Interviewer: A tyrosine on a strand, near a run of acidic residues at the end of the chain, marks this site on phosphoribosylglycinamide formyltransferase from Gammaproteobacteria.

The target is: MKISFLASHGGSSARAIIDAIRTDKLDAEIGVLITNNRDSNILQWCLDNDIEVHHISAKTHRGEDNADEAIQTVLRDANTDLVVCSGYMKKIGPATLRVYPYKILNIHPALLPKFGGIGMYGDHVHRAVLDAGEKESGATVHYVTDNIDEGPIIKQQIIAVDVDDTIESLRNKVQSCEAELYLSALQDILKDE

The starting nanobody is: DVQLVESGGGLVQAGGSLGLSCAASGTTIGRAFLGWYRQAPGKQREMVATSNRDGSTFYADSAKGRFTISRDNAKNTVYLQMNSLKPEDTAVYYCNYLRIRKGLPIAEYWGQGTQVTVSS

The two are predicted to dock like this:
Amino acid sequence: MKISFLASHGGSSARAIIDAIRTDKLDAEIGVLITNNRDSNILQWCLDNDIEVHHISAKTHRGEDNADEAIQTVLRDANTDLVVCSGYMKKIGPATLRVYPYKILNIHPALLPKFGGIGMYGDHVHRAVLDAGEKESGATVHYVTDNIDEGPIIKQQIIAVDVDDTIESLRNKVQSCEAELYLSALQDILKDE
Amino acid sequence: DVQLVESGGGLVQAGGSLGLSCAASGTTIGRAFLGWYRQAPGKQREMVATSNRDGSTFYADSAKGRFTISRDNAKNTVYLQMNSLKPEDTAVYYCNYLRIRKGLPIAEYWGQGTQVTVSS
């Protein structure tokens, strides 16, 4: 089982999963990491940690369709079995989705299906949760399909929203559970059942 | 051959209840991700409720508090209890089966659907 990664920025969940593979906490092999940002912290981390990394974006490949085809090609050439999105801010394109049906995972910083969809990323999610007066938030690991944030849910972690929470404090609480939740979800789906 | 057969659909007045069943044959449900989806005319198919192999359940906001998904592995059947029905719940309801082994999809099946019509 070879796992490859997509990330736009820090890639904190990708880093944690790679570390889990290297320390035999997750029974998998490391493929490649693809980032859409040349100056991202995840790209430098990959170089420093001997992870094969590719910079692919609509800019580098002259369009979203070309970038999608390049992503699919790089994933296939690496013999990728499963794709893990870690803070990846771009929609997964149809060429990649067609090759990897039920083989692409994402983590979203809300209790999906609530607070998902277009525009619901990063601190926009936490703002929406607080503005709605929600008592609970959390993170959701799910399959990626052609409908944003609507693929089958694998695991969730509920996080309490306190009356005094700010966007920053809620973000930090949710982020603190993301890596362990993603690992638990991967361990569940990797079972021979 | 694998078959998923939905039953329990029909016409019901708003505020009423229906129980849907999905009986599987040719496979077992115990290790599968199971779900109920619906499609109203001219709309995309949407998730209503799902049940993971660890017993976890997840609901669309429109269904939460009104609908309950359950499974009976001995009868090889997944259920959707629908209470407090509204006209906007009118749709064809589909049962879905997804089996994942060693991180890979090894089977996906859909039922033929059962019509639910909620009159005002």
């Amino acid at each position: 089982m070879k796992i490859s990664f997509l990330a736009s920025h820090g890639g904190s969940s990708a880093r944690a999963i790679i570390d889990a593979i290297r320390t035999d906490k997750l029974d998998a092999e490391i493929g490649v990491l693809i980032t859409n940002n040349r100056d991202s912290n995840i790209l430098q981390w990959c170089l420093d940690n001997d992870i094969e990394v590719h910079h692919i974006s609509a800019k580098t490949h002259r369009g979203e369709d070309n970038a999608d085809e390049a992503i699919q090609t790089v994933l296939r050439d690496a013999n990728t079995d499963l794709v893990v999105c870690s803070g990846y801010m771009k929609k997964i394109g149809p060429a990649t989705l067609r090759v990897y049906p039920y083989k692409i995972l994402n983590i979203h910083p809300a209790l999906l299906p609530k607070f998902g969809g277009i525009g619901m990323y990063g601190d926009h999610v936490h703002r929406a949760v607080l503005d709605a007066g929600e008592k609970e938030s959390g993170a959701t690991v799910h399959y990626v399909t052609d409908n944003i944030d609507e693929g089958p849910i694998i695991k969730q972690q509920i996080i309490a929203v306190d009356v005094d929470d700010t966007i920053e404090s809620l973000r930090n609480k949710v982020q603190s559970c993301e890596a362990e939740l993603y690992l638990s979800a991967l361990q569940d789906i990797l079972k021979d059942e | 051959d694998v078959q998923l057969v939905e039953s329990g659909g029909g016409l019901v007045q708003a505020g009423g209840s229906l129980g849907l069943s999905c009986a599987a044959s040719g496979t077992t449900i115990g290790r599968a991700f199971l779900g109920w989806y619906r499609q109203a005319p001219g709309k995309q198919r949407e998730m209503v409720a799902t049940s993971n192999r660890d017993g976890s359940t997840f609901y669309a906001d429109s269904a939460k508090g009104r609908f309950t998904i359950s499974r009976d592995n001995a009868k090889n059947t997944v259920y959707l209890q629908m209470n407090s029905l509204k006209p906007e719940d009118t749709a064809v309801y589909y049962c879905n089966y997804l089996r994942i082994r060693k991180g890979l999809p090894i089977a996906e099946y859909w039922g033929q659907g059962t019509q639910v019509t909620v009159s005002s």

Numbering is sequential along each chain, with no antibody scheme. How does the nanobody sit?

Designer: Its CDR3 touches that tyrosine, the target's Y143, and nearby Y102. CDR2 lies along the target's I153 to Q156 and reaches the acidic end. All structures and effects here are computed, and none is confirmed by experiment.

Interviewer: What does F33Y+D54V+P105V do?

Designer: Predicted binding is unchanged. In a shifted pose, Y33 in CDR1 rests against target Y143 and I154, where phenylalanine only grazed the surface. V54 gives up a salt bridge to target K155, so gains and losses may cancel.

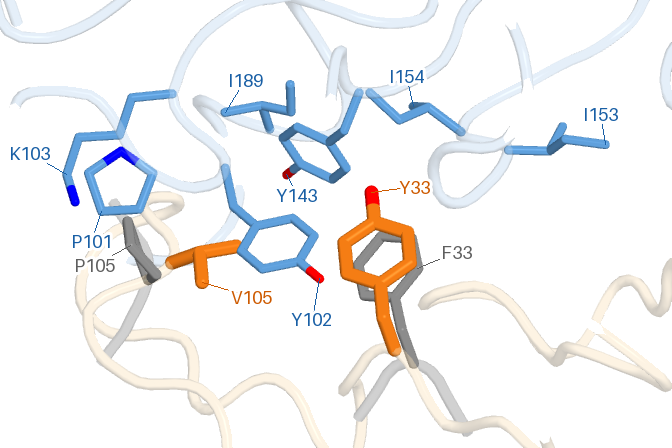
P105V and F33Y near target Y102, K103 and Y143, with old side chains gray, new ones orange and target residues blue. The close-ups each come from a single predicted structure, whose polar contacts are dashed; the text counts only contacts that most of the models share.

Interviewer: And F58P+I100M+G103I?

Designer: Computed binding goes down sharply, and no reliable pose emerges. Originally, F58 lies on target I153 and Q156, I100 meets target Y143, and G103 hydrogen-bonds to the target backbone at I189. Proline or a branched side chain could strain these loops, but no single substitution can be blamed.

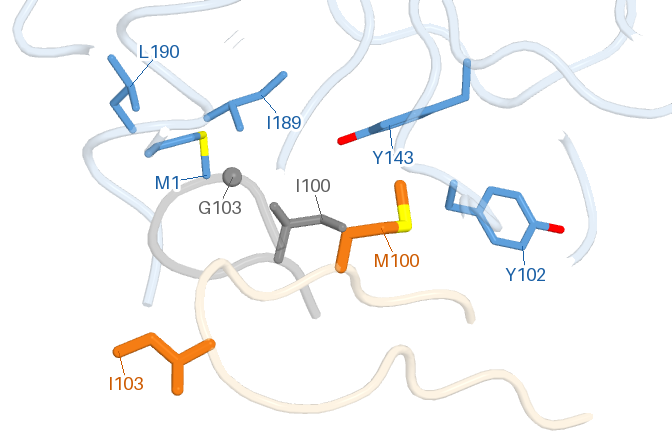
I100M and G103I near target Y143, I189 and L190.

Interviewer: How about F33Y+D54V+G103N?

Designer: That mutant is predicted to be neutral. Y33 again settles on target Y143 and I154, while V54 and N103 forfeit the links to target K155 and I189. The starting design remains the baseline.

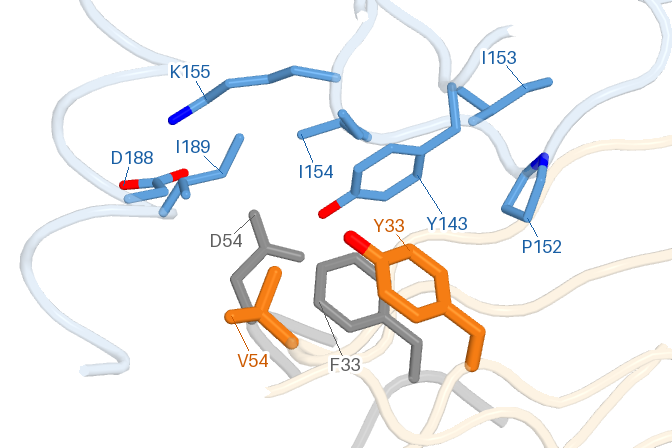
F33Y and D54V near target Y143, I154 and K155.

Interviewer: What about R53K, in CDR2?

Designer: It is predicted to diminish binding. Arginine pairs with target D188 and E193 and hydrogen-bonds to the D188 backbone. Lysine pairs with target D192 instead, and the pose moves. Positive charge alone apparently cannot reproduce the arrangement.

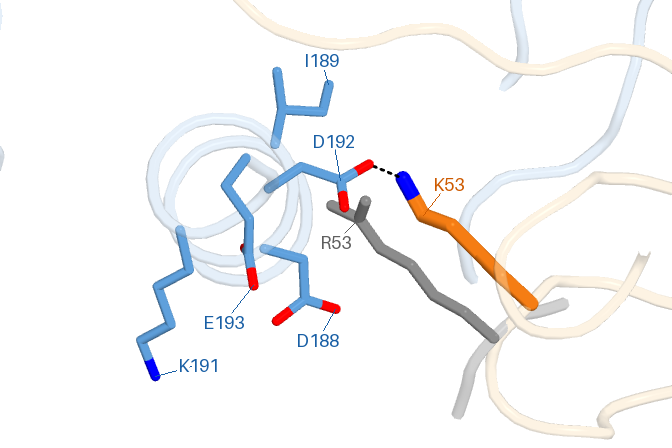
R53K near target D188, D192 and E193.

Interviewer: And R53Q+I100V?

Designer: Predicted binding is reduced. Glutamine keeps none of the arginine's contacts, and the shorter V100 no longer holds against target Y143. Either loss could matter.

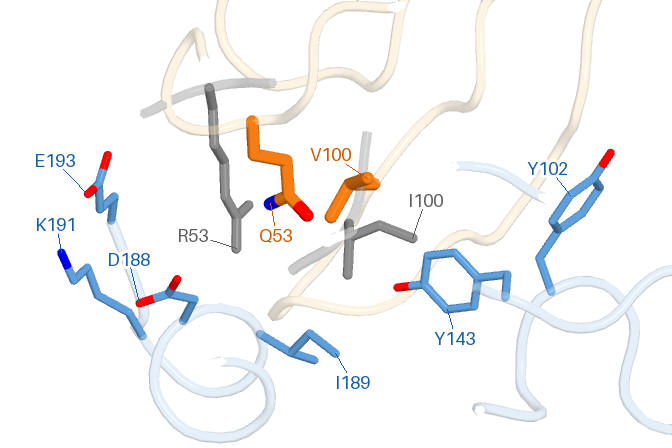
R53Q and I100V near target Y143, D188 and E193.

Interviewer: What happens with R31G+I100E+R101L?

Designer: This mutant is predicted to bind more weakly. Both arginines' contacts with target E193 vanish, as does R101's salt bridge to target D192. E100 puts a negative charge beside that same aspartate, so the set probably suits the acidic end poorly.

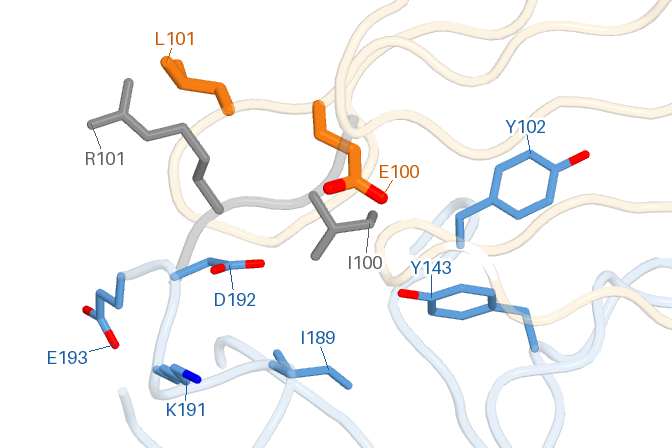
I100E and R101L near target Y143, D192 and E193.

Interviewer: And D54V+S56D+G103N?

Designer: Computed binding goes up, making this the new baseline. D56, replacing a serine with no stable contact, takes over the salt bridge to target K155 from position 54. N103 loses glycine's backbone bond, and the shifted pose brings F33 onto target Y143 and I154. Relocating the acid plausibly helps, though S56D is never tried alone.

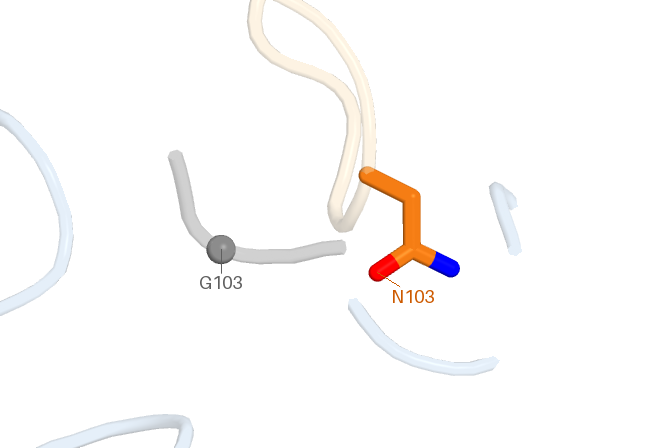
G103N, with the old binder laid onto the new pose and no target residue close enough to draw.

Interviewer: What does P105V do by itself?

Designer: It is predicted to be deleterious. Neither residue touches the target consistently in this pose, and a distant salt bridge from binder K64 to target E136 disappears. Proline may shape CDR3, but local contacts don't explain the result.

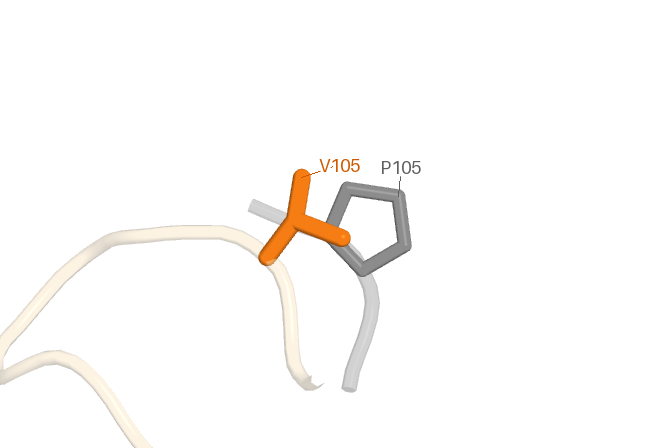
P105V, with no target residue close enough to draw.

Interviewer: And F33Y+P105V?

Designer: Predicted binding is again reduced. Y33 keeps phenylalanine's contacts with target Y143 and I154 but loses P152, while V105 stays off the surface. The valine could account for the decline, given its effect alone.

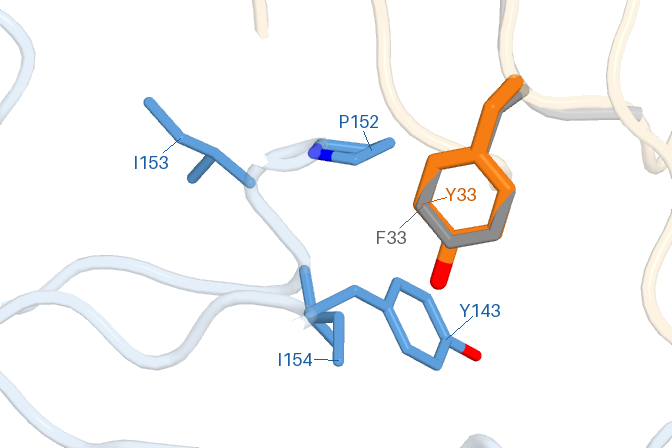
F33Y near target Y143, P152 and I154.

Interviewer: How does R99K fare, in CDR3?

Designer: Computed binding holds steady, so the baseline stays. Lysine drops arginine's salt bridge to target D192, but the pose shifts and binder L104 and P105 gain packing against the target, perhaps compensating.

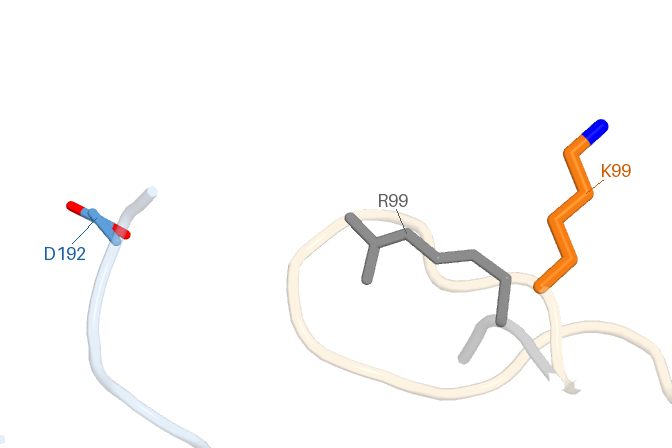
R99K near target D192.

Interviewer: And F33Y+R101S+P105V?

Designer: That is predicted to diminish binding. Y33 lies on target Y143 and I154, S101 gives up a glancing contact with target E193, and binder R99 loses its salt bridge. With V105 present again, the serine's role is unclear.

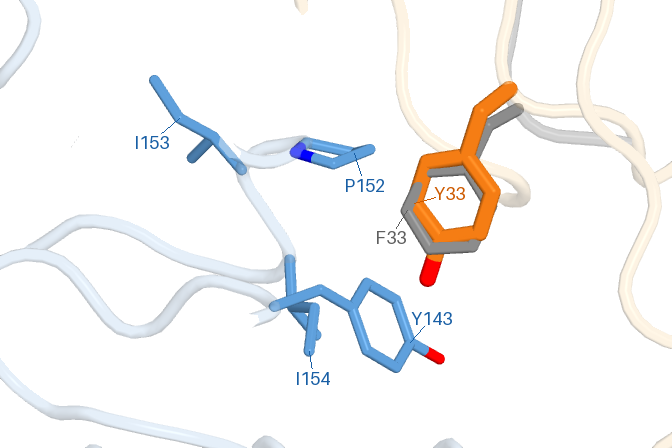
F33Y near target Y143, I153 and I154.

Interviewer: What about F58L?

Designer: Predicted binding is greatly reduced. The phenylalanine covers target I153, K155 and Q156, whereas leucine reaches only I153. A broad, flat ring seems to suit this stretch.

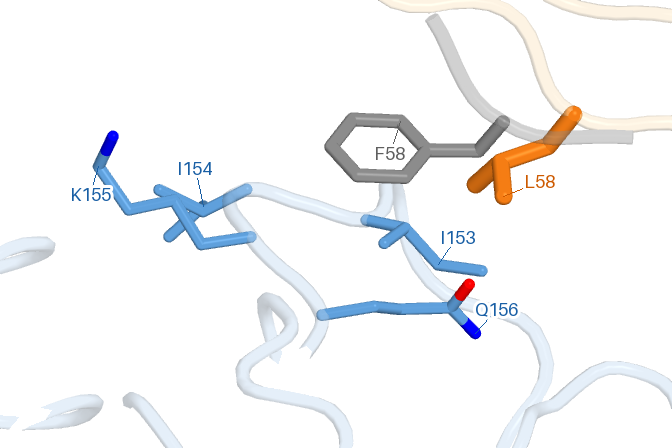
F58L near target I153, K155 and Q156.

Interviewer: And N52L?

Designer: This mutant is predicted to bind far more weakly. Asparagine hydrogen-bonds to the backbone of target I154. Leucine is similar in size and leans on target I153, but cannot make that bond, which likely anchors CDR2.

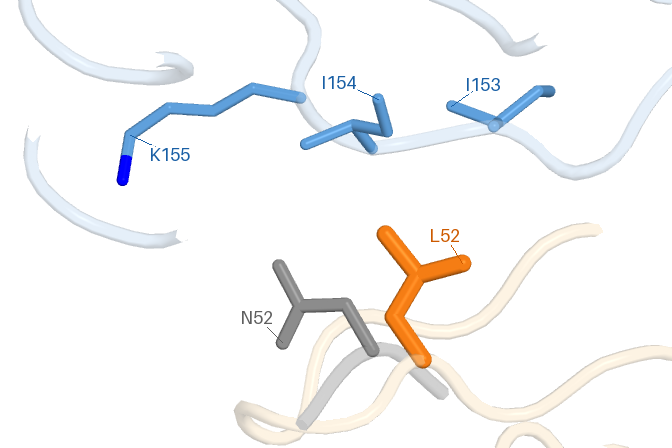
N52L near target I153, I154 and K155.

Interviewer: What about combining F33Y+R99K?

Designer: The pair is predicted to boost binding and becomes the baseline. In a shifted pose, Y33 now hydrogen-bonds to target Y143 as well as packing there, while K99 lets go of target D192. R99K alone is predicted to be neutral, which points to the added hydroxyl, though it may need the lysine alongside it.

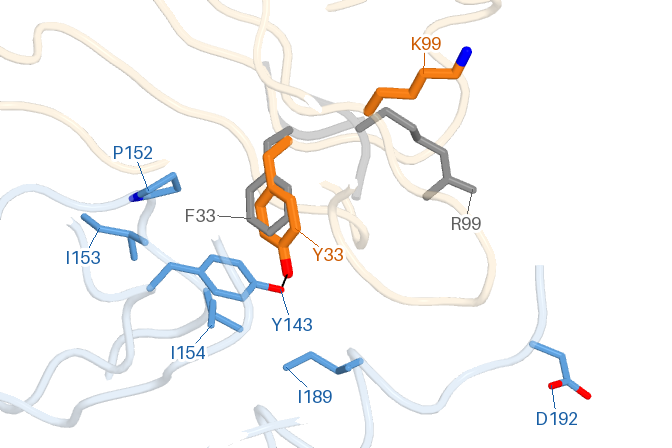
F33Y and R99K near target Y143, I154 and D192.

Interviewer: And Y59N+N103H?

Designer: Predicted binding is unchanged, so neither is kept. Position 59 only brushes target P113 either way. N103 by now hydrogen-bonds to the target backbone at L190 and K191. Histidine extends that to I189 and adds packing, yet the extra contacts bring no computed gain.

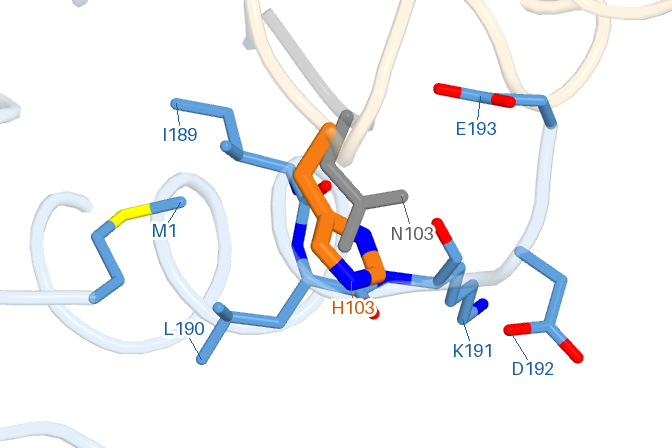
N103H near target M1, I189, L190 and K191.

Interviewer: What does Y33F+F58Y+P105E do?

Designer: Computed binding goes down. F33 loses the hydrogen bond to target Y143, and E105 abandons the contacts proline now makes with target Y102, K103 and Y143. Y58 still covers target I153 and Q156, but the pose shifts and binder D56 loses its salt bridge. The effects can't be separated.

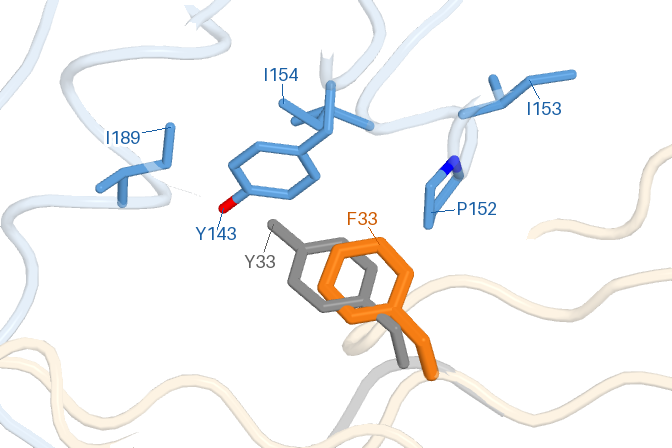
Y33F near target Y143, P152 and I154.

Interviewer: And R53L?

Designer: It is predicted to be beneficial and is kept. In this baseline, arginine pairs with target E193 and hydrogen-bonds to the backbone of target I189. Leucine instead nestles against I189, while binder R31 gains a bond to the target backbone at D188. Hydrophobic packing may supply what the polar lysine and glutamine do not, though those are judged in the starting design.

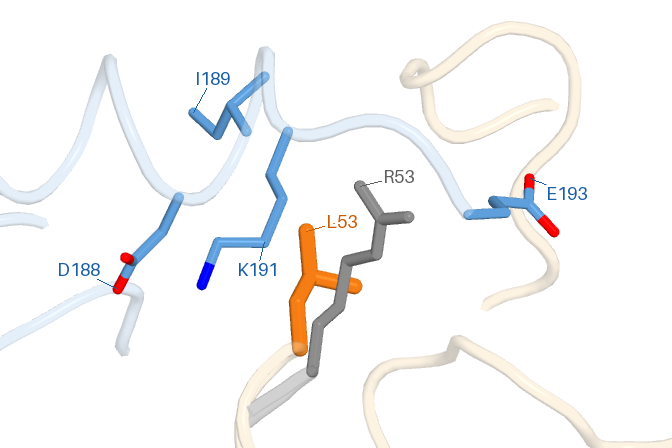
R53L near target D188, I189 and E193.

Interviewer: Which design comes out best overall?

Designer: The one carrying F33Y+R53L+D54V+S56D+R99K+G103N. It is predicted to bind much more tightly than the start, with a confidently modelled interface.

Its sequence is: DVQLVESGGGLVQAGGSLGLSCAASGTTIGRAYLGWYRQAPGKQREMVATSNLVGDTFYADSAKGRFTISRDNAKNTVYLQMNSLKPEDTAVYYCNYLKIRKNLPIAEYWGQGTQVTVSS

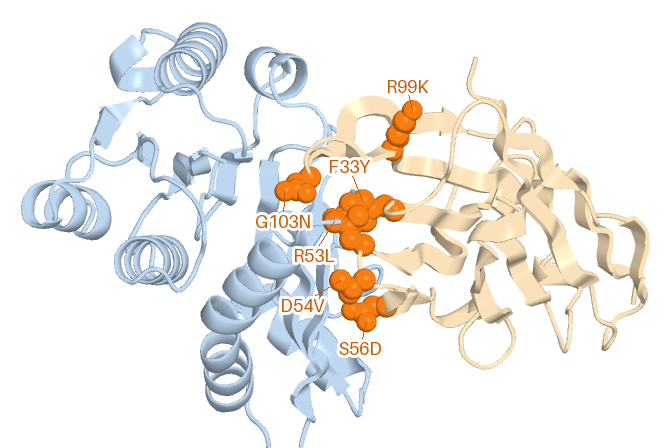
The whole final complex, with the target pale blue, the binder pale orange and side chains that differ from the start as orange spheres.

Interviewer: So what does this target want from a binder?

Designer: The predictions favor a closely matched CDR2: asparagine at 52 to bond with the target's I154 backbone, and an aromatic ring at 58 over target I153 and Q156. Leucine at either position carries a large predicted cost. They favor leucine at 53 against target I189 and, as parts of combinations, aspartate at 56 facing target K155, with valine at 54, and tyrosine at 33 bonding to target Y143, with lysine at 99.

In the final model, binder R31 grips the backbone near the target's acidic end, while binder L98, P105 and E108 gather around target Y102. The predictions favor keeping that proline, and they caution against swapping it for valine or placing an acid beside target D192, although the latter is seen only in combination.